Scientist: The target is an alpha/beta fold hydrolase from Nocardia, possibly one domain of it: MRKIAVAGGSLPIHLHEGGSEVPMLVFLHYWGGSHRTFDPLADHLEYPGRMVTYDHRGWGESRTLPGPYDINQLAADAQCLLTELAPERFVLIGHSMGGKVAQLLAARRLPGLEGVVLIAPAPARPAVTAEGQRQLVHAYDDAAAVAGSLDQVLLHRPLPDALRERVIQDSLAGSVAAHEAWALDSIARDLTAIVPRIEVPVLVLAGEHDRVDPPQVLTEHLRPYIPTATLRIIPDTGHLSPLENPQALAAHIGRFVEAMSPLPR

The starting nanobody, numbered sequentially like the target, is: EVQLVESGGGLVQPGGSLRLSCVGSGRISRMDDMGWYRQAPGQEPEFLARISRSGKIGYADSVKGRFTISRDLAKSTVYLQMDYLKPEDTAVYYCNAERRSLSEEAWGQGTQVTVSS

Computed backbone of the complex, before any changes:
Amino acid sequence: MRKIAVAGGSLPIHLHEGGSEVPMLVFLHYWGGSHRTFDPLADHLEYPGRMVTYDHRGWGESRTLPGPYDINQLAADAQCLLTELAPERFVLIGHSMGGKVAQLLAARRLPGLEGVVLIAPAPARPAVTAEGQRQLVHAYDDAAAVAGSLDQVLLHRPLPDALRERVIQDSLAGSVAAHEAWALDSIARDLTAIVPRIEVPVLVLAGEHDRVDPPQVLTEHLRPYIPTATLRIIPDTGHLSPLENPQALAAHIGRFVEAMSPLPR
Amino acid sequence: EVQLVESGGGLVQPGGSLRLSCVGSGRISRMDDMGWYRQAPGQEPEFLARISRSGKIGYADSVKGRFTISRDLAKSTVYLQMDYLKPEDTAVYYCNAERRSLSEEAWGQGTQVTVSS
Repeated sequence: MRKIAVAGGSLPIHLHEGGSEVPMLVFLHYWGGSHRTFDPLADHLEYPGRMVTYDHRGWGESRTLPGPYDINQLAADAQCLLTELAPERFVLIGHSMGGKVAQLLAARRLPGLEGVVLIAPAPARPAVTAEGQRQLVHAYDDAAAVAGSLDQVLLHRPLPDALRERVIQDSLAGSVAAHEAWALDSIARDLTAIVPRIEVPVLVLAGEHDRVDPPQVLTEHLRPYIPTATLRIIPDTGHLSPLENPQALAAHIGRFVEAMSPLPR
Repeated sequence: EVQLVESGGGLVQPGGSLRLSCVGSGRISRMDDMGWYRQAPGQEPEFLARISRSGKIGYADSVKGRFTISRDLAKSTVYLQMDYLKPEDTAVYYCNAERRSLSEEAWGQGTQVTVSS
């Protein structure tokens, strides 16, 4: 396991080695997830290139890193990772909260960025209400709260018991400060002034039955601000699409990345 | 659980060729990827090549065009054909298999390749 120097300590990362003829994929998990959230998707991708996953500051293996825990710090951590690994070509893949971090990071236009995949992303123009934020801060108070959030809000399709238990463990593995930084602050941040700077292709993958960031919200609060964005709806799928429908996500992501390949050599 | 055994290493002159084999046993059919790494004394392990369950292949830049990964699914065997060998290719070569979703991984014991003039 490799560690990347970041503000206040070291960030553990998981590097899946691969060929250099295709871009490196960098995965950014959702609020309540971990690097493990992407395992089913990675298995279906069968990606021949490098893939990087890690736990955000304040979560899982990175739980002990100090604050702040807002999306600016999460983007700075990812930028430290990218600077150290220095990939010639890379694609950001962000899920929900990680999608908002990916938007912020992509707007910086770092060398080597070739595309962005936003899976059920929190939108650039926030749609959350103050009441919604107050309810969200308690979504992961304990295992029963997480289970309720899964059943009533996050999932459209049931998960196998082992994956469900993993999700509950991951959601409880975040520090209180990391939970609150998203729920009380970063989810409500408006990125509409900066996301038009994104010049690379953007693929938005919306769950048909997503109750958190539904296709209508993404059409109205995200797509107008990112000129290169293409939106695709994933049928019969909720908010946790990497776990609910990894095969469909892998098909869309695979085609998106293949379209970036150089002309025949 | 999953066991990997490399063979085909040895001594070869610069410009020569070798073919390494890696035979898998146990729960090998559940692995997503198989690949090759090498390690010279005092150095970090170096990724060389990987082949996925569906046959997608990735090569490190250092060996692209000289090394070819292939497999025989019926024999649970992955091969590394190494051509135009150089002294800097001298290392212990390891076969690897992994499954990300189960955090399951296996390594062979390694086979020595020595390229000397």

Colleague: All structures and outcomes here are computed predictions, untested by experiment.

Scientist: What does Ser54Glu do in the nanobody's CDR2?

Colleague: Computed binding goes down sharply. Ser54 hydrogen-bonds to the target's Glu46 through both side chain and backbone, while the variant has no reliable placement. A glutamate here probably repels that acid.

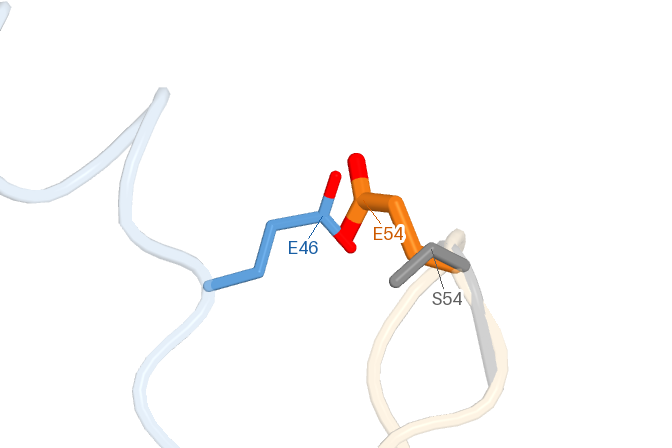
Ser54Glu overlaid on the earlier pose by target Glu46, with the old side chain gray, the new orange and target residues blue. Only one of the repeated predictions is pictured each time, with dashes for its possible hydrogen bonds; the text follows the consensus of the predictions, so the two can differ.

Scientist: And Glu98Arg+Arg100Tyr, in CDR3?

Colleague: The pair is predicted to be harmless, with no real gain. Position 98 trades a hydrogen bond to target His16 for one to the Glu17 backbone. Tyr100 keeps the arginine's contact with His16 and adds Ala42 and Met51, but the binder's Arg50 loses its hold on His16. These changes may cancel, and the starting design remains the current lead.

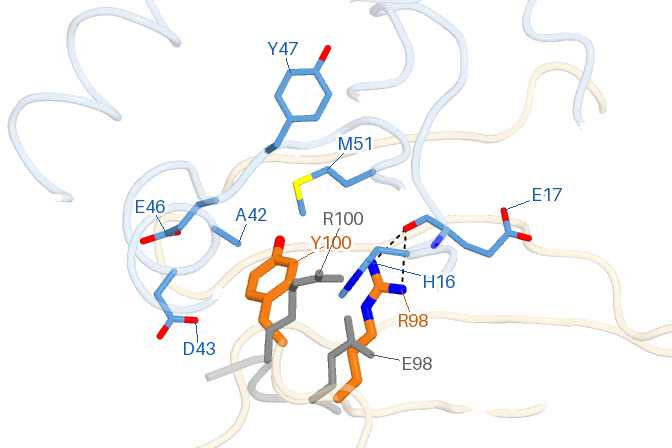
Glu98Arg+Arg100Tyr near target His16, Glu17, Ala42 and Met51.

Scientist: What about Asp33Gln+Lys56His, in CDR1 and CDR2?

Colleague: That is predicted to be very harmful. Asp33 only grazes target His16, while Lys56 lies against Glu46 and Pro48. Losing a positive charge beside Glu46 could matter, but the variant's position is too uncertain to assign blame.

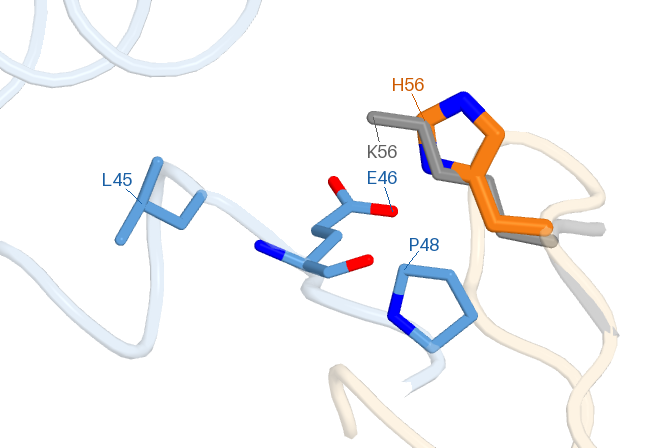
Lys56His near target Leu45, Glu46 and Pro48.

Scientist: How does Lys56Arg+Ser101Asp fare?

Colleague: Computed binding drops steeply, leaving no trustworthy docked structure. Arginine preserves the charge at 56. Ser101, in CDR3, touches target Asp39 and hydrogen-bonds to Asp43, with a backbone bond to Arg166. An aspartate beside those two acids is the likelier problem, though neither mutation is isolated.

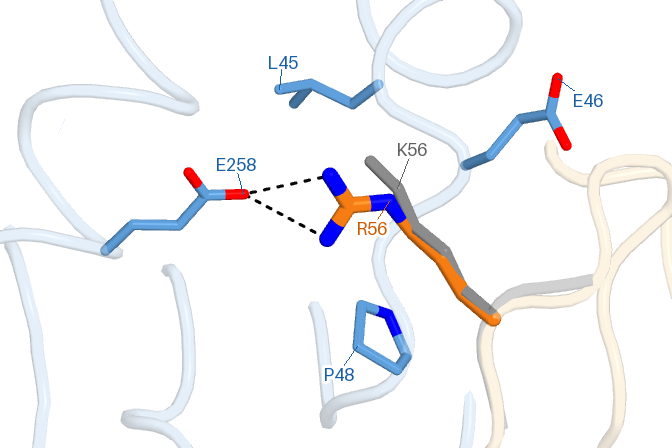
Lys56Arg near target Leu45, Glu46, Pro48 and Glu258.

Scientist: What happens with Ser52Thr+Lys56Arg+Arg100Phe?

Colleague: Computed binding goes up, and this becomes the current lead. In CDR2, Thr52 stays against target Glu46 but loses the serine's hydrogen bond. Arg56 keeps Pro48, bonds to the Leu45 backbone and forms a salt bridge with Glu258. Phe100 extends beyond His16 to Asp39, Ala42 and Met51, a partly nonpolar patch that plausibly suits a ring. The binder's Arg53 and Ser101 each lose a backbone hydrogen bond. No single mutation can take the credit, but Arg56 is evidently tolerated here.

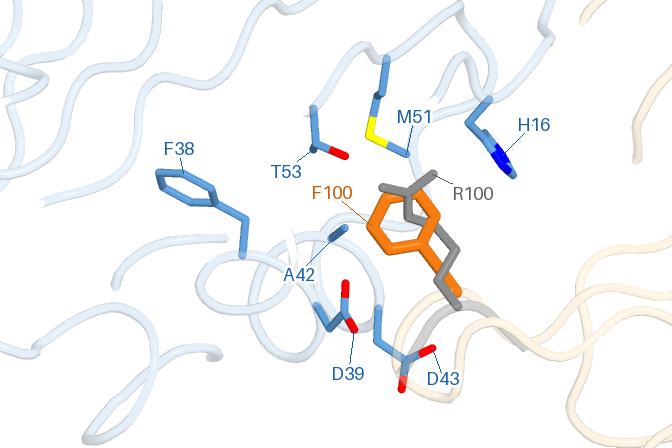
Arg100Phe among target His16, Asp39, Ala42 and Met51.

Scientist: What does Ile57Thr do, in CDR2?

Colleague: Computed binding holds steady, so the current lead stays. Either side chain only brushes target Pro48, which may explain the tolerance. Contacts from the binder's Tyr37 to target Glu17 and from Arg56 to the Leu45 backbone disappear without evident cost.

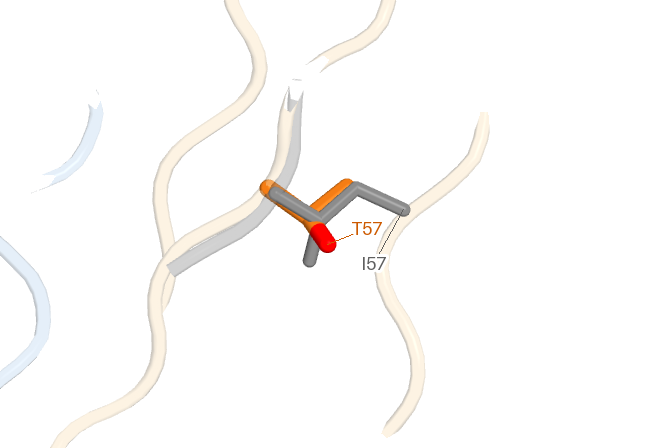
Ile57Thr, with no target residue close enough to draw.

Scientist: And Tyr59His+Ser101Glu?

Colleague: Together they are predicted to be strongly harmful. In CDR2, position 59 exchanges a backbone hydrogen bond with target Ser20 for one with Glu21. Where Ser101 makes only light contacts, Glu101 meets target Pro40 and bonds through its backbone to Asp43, but brings like charges together. The binder shifts, breaking its Lys64 salt bridge to Glu21 and its Phe100 contact with Asp39. Both variants with an acid at 101 suffer, which suggests repulsion, although each carries another mutation.

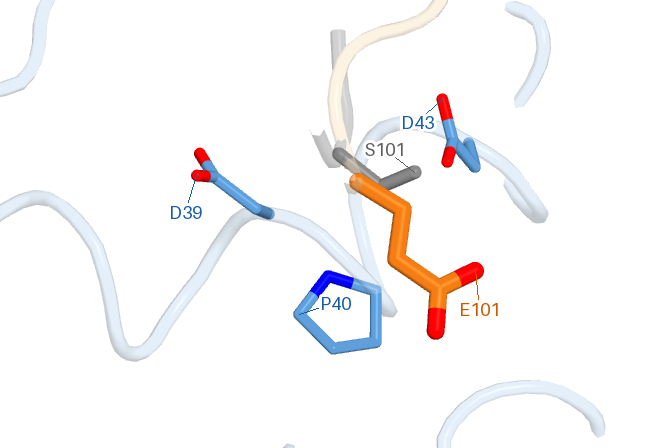
Ser101Glu beside target Asp39, Pro40 and Asp43.

Scientist: How about Arg99Tyr, in CDR3?

Colleague: Computed binding falls a long way, and the variant cannot be placed with confidence. Arg99 makes only slight contact with target Asp43, too little to explain this. Its charge may complement the acidic surface, or it may support the loop's shape.

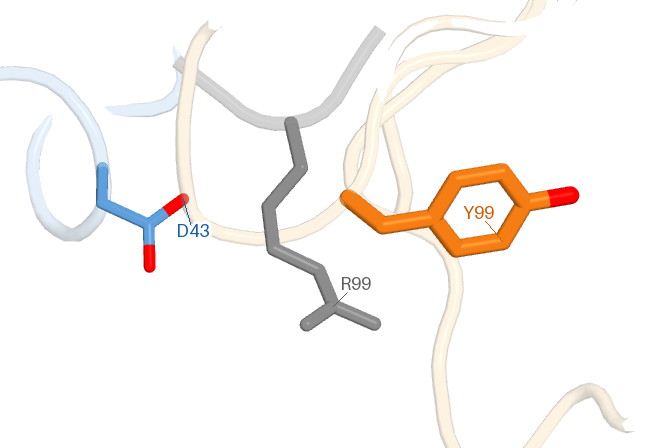
Arg99Tyr overlaid on the earlier pose near target Asp43.

Scientist: What comes of Arg56Tyr+Ile57Ala?

Colleague: This pair is predicted to be harmful. Tyr56 retains target Pro48, touches Leu263 and hydrogen-bonds to Arg265, while Ala57 makes a backbone bond with Pro264. However, the arginine's links to Leu45 and Glu258 are gone. New contacts with the target's C-terminal tail may be poor compensation for a positive charge near acids.

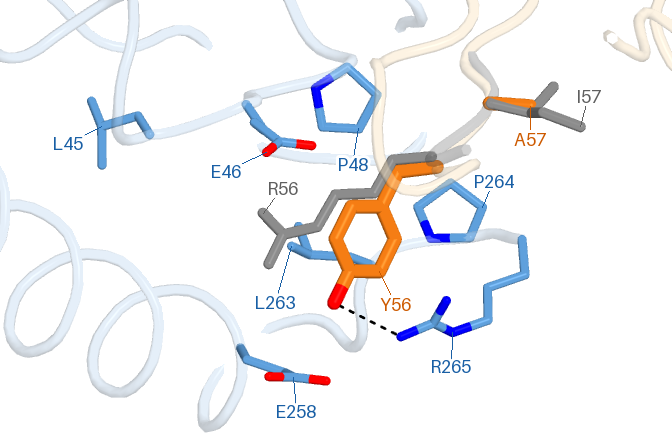
Arg56Tyr+Ile57Ala near target Pro48, Glu258, Leu263, Pro264 and Arg265.

Scientist: What about Asp33Arg?

Colleague: It is predicted to be helpful, and joins the current lead. The aspartate hardly reaches target His16, whereas the arginine hydrogen-bonds to the backbones of Glu17, Tyr47 and Gly49. Its length and multiple donors seem well suited to these loops, as does its charge. The binder's Thr52 also gains contact with Pro48, though Arg50 and Glu98 lose contacts with His16.

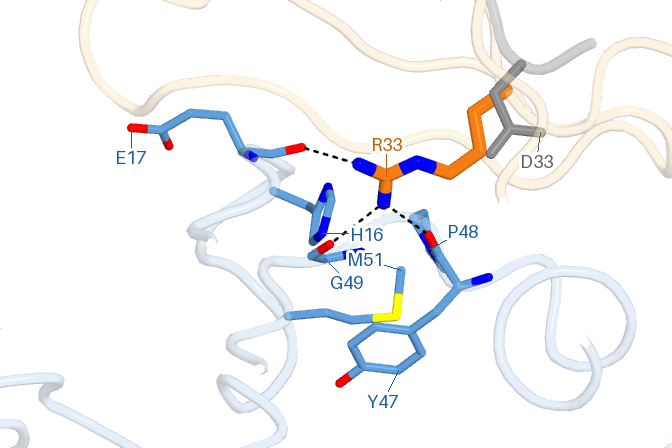
Asp33Arg with target His16, Glu17, Tyr47 and Gly49.

Scientist: And Gly58Ile+Phe100Gly?

Colleague: Computed binding goes down severely, with no dependable arrangement of the complex. Glycine removes the ring that covers target His16, Asp39, Ala42, Asp43 and Met51. Isoleucine adds bulk where Gly58, in CDR2, skims target Gly19 and Pro48. Either could be responsible.

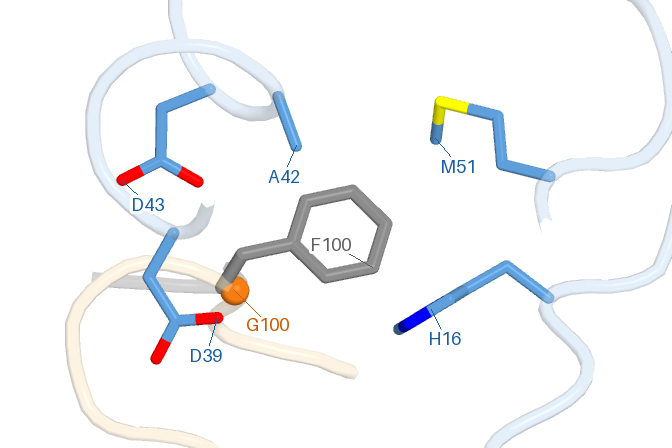
Phe100Gly beside target His16, Asp39, Ala42, Asp43 and Met51.

Scientist: How does Thr52Asn+Gly58Val turn out?

Colleague: It is predicted to be very harmful, and the docking is unreliable. Thr52 rests against target Glu46 and Pro48, where asparagine may fit less well. This is also another branched replacement for Gly58, hinting at limited room or a need for glycine's flexibility, but position 58 never changes alone.

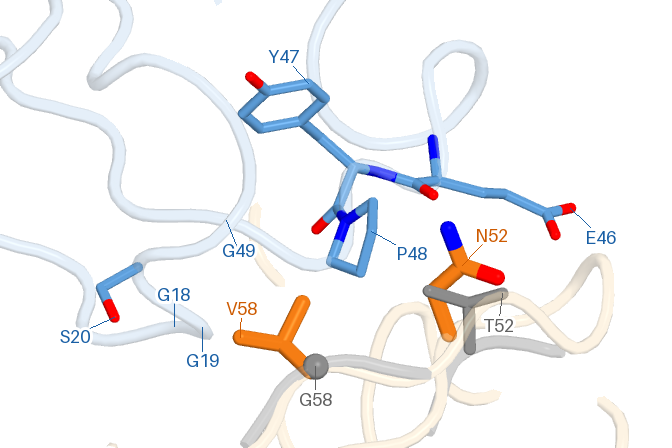
Thr52Asn+Gly58Val overlaid on the earlier pose near target Gly19, Glu46 and Pro48.

Scientist: What do Ser54Gly+Tyr59Arg do?

Colleague: Computed binding goes down. Gly54 keeps the backbone hydrogen bond to target Glu46 but has no hydroxyl for the other one. Arg59 improves on the tyrosine's light contacts, with a backbone bond to target Ser20 and a salt bridge to Glu21, while the binder's Arg56 releases Leu45. The missing hydroxyl may outweigh those gains, which would fit the result for Ser54Glu.

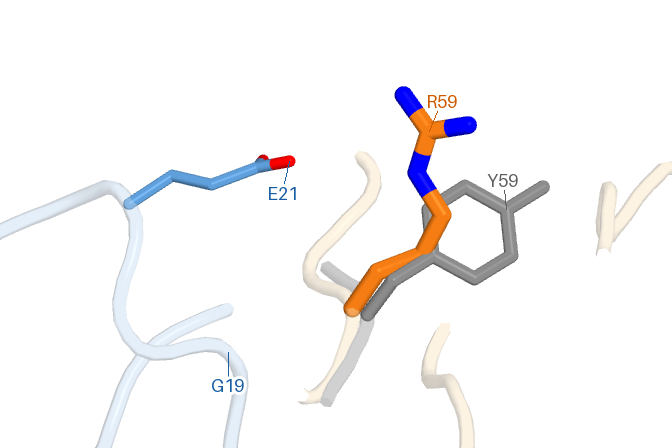
Tyr59Arg near target Gly19 and Glu21.

Scientist: And Ser103Arg, in CDR3?

Colleague: The mutation is predicted to be harmless but no improvement, so it is not kept. Serine has no stable target contact, while arginine hydrogen-bonds to target His35, touches Arg36 and forms a salt bridge with Asp39. The contacts don't explain the lack of benefit, though exposed salt bridges often contribute little.

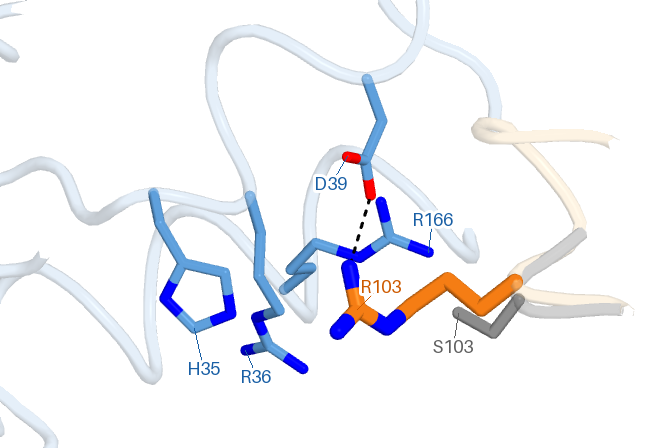
Ser103Arg with target His35, Arg36 and Asp39.

Scientist: What about Asp32Arg+Arg50His?

Colleague: Computed binding is about unchanged, and so is the current lead. In CDR1, Asp32 sits close to the like charges of target Asp43 and Glu46, whereas Arg32 forms a salt bridge with Glu46. In CDR2, position 50 gives up its bond to the Glu17 backbone to touch and hydrogen-bond to Pro48. The binder's Thr52 loses Pro48, and Arg53 regains its backbone bond to Glu46. A gain at 32 could be offset at 50.

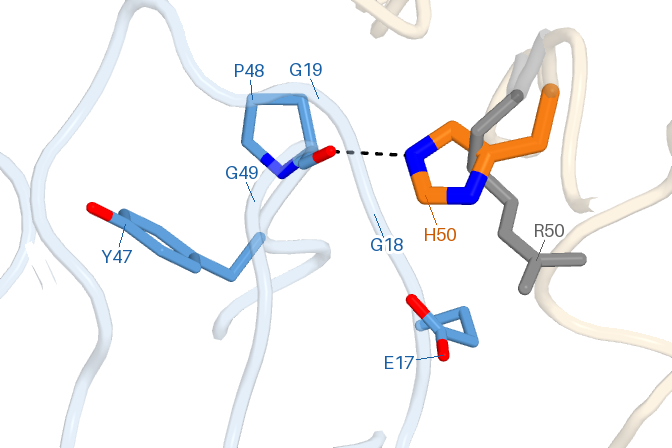
Arg50His near target Glu17, Pro48 and Gly49.

Scientist: And Asp32Asn+Ile57Thr?

Colleague: Computed binding goes up, making this the current lead. Asn32 stays against target Asp43, sheds the unfavorable charge and hydrogen-bonds to that residue's backbone. Thr57 only brushes target Glu21 and Pro48, and the binder's Arg56 loses its bond to Leu45. Since Ile57Thr alone makes no difference in an earlier design, Asn32 is the likelier source of the gain.

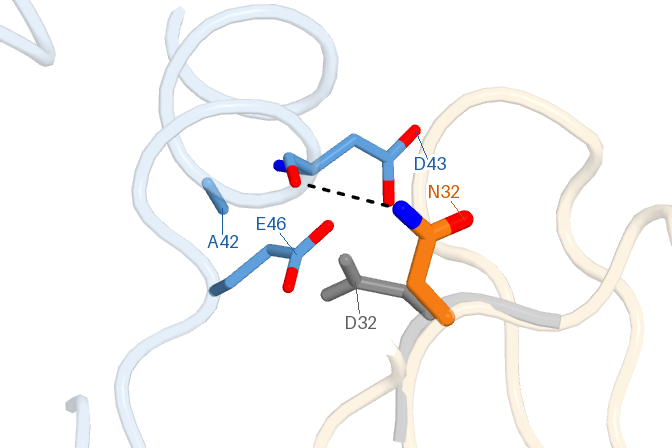
Asp32Asn beside target Ala42, Asp43 and Glu46.

Scientist: Which design is best overall?

Colleague: That last variant, carrying Asp32Asn+Asp33Arg+Ser52Thr+Lys56Arg+Ile57Thr+Arg100Phe. Its predicted binding is far above the start's, and its interface is modelled with confidence.

Its sequence is: EVQLVESGGGLVQPGGSLRLSCVGSGRISRMNRMGWYRQAPGQEPEFLARITRSGRTGYADSVKGRFTISRDLAKSTVYLQMDYLKPEDTAVYYCNAERFSLSEEAWGQGTQVTVSS

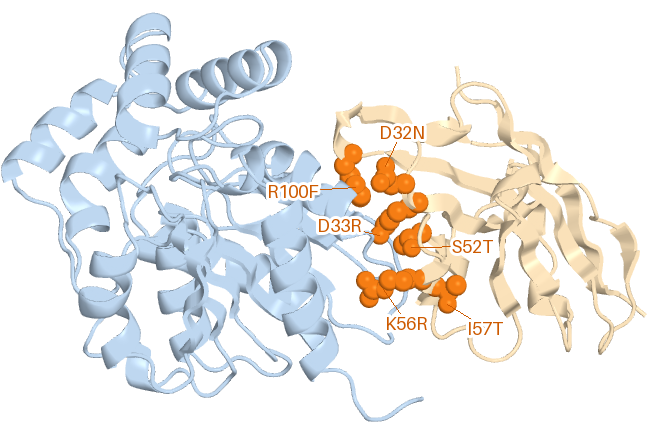
The whole final complex, with the target pale blue, the binder pale orange and side chains that differ from the start as orange spheres.

Scientist: So what does this target want from a binder?

Colleague: The predictions favor hydrogen-bond donors and well-placed positive charges against an acidic surface, plus a ring on its nonpolar patch. Binder Arg33 and Arg50 bond to the target's loop backbone. Asn32, Arg99 and Ser101 gather around target Asp43, with Arg99 forming a salt bridge, while Phe100 covers His16, Ala42 and Met51. Target Glu46 suits the small hydroxyl of Ser54, and Pro48 supports Thr52 and Arg56. The binder's framework contributes too, with Tyr37 and Phe47 against target Glu17 and Asp61 bonded to Ser20.

The predictions argue against an acid at binder position 54 or replacing Arg99 with tyrosine. Less directly, they disfavor acids at 32 and 101, branched side chains at 58, and losing the ring at 100 or the charge at 56. Extra contacts at the edge, as at 103, need not improve computed binding.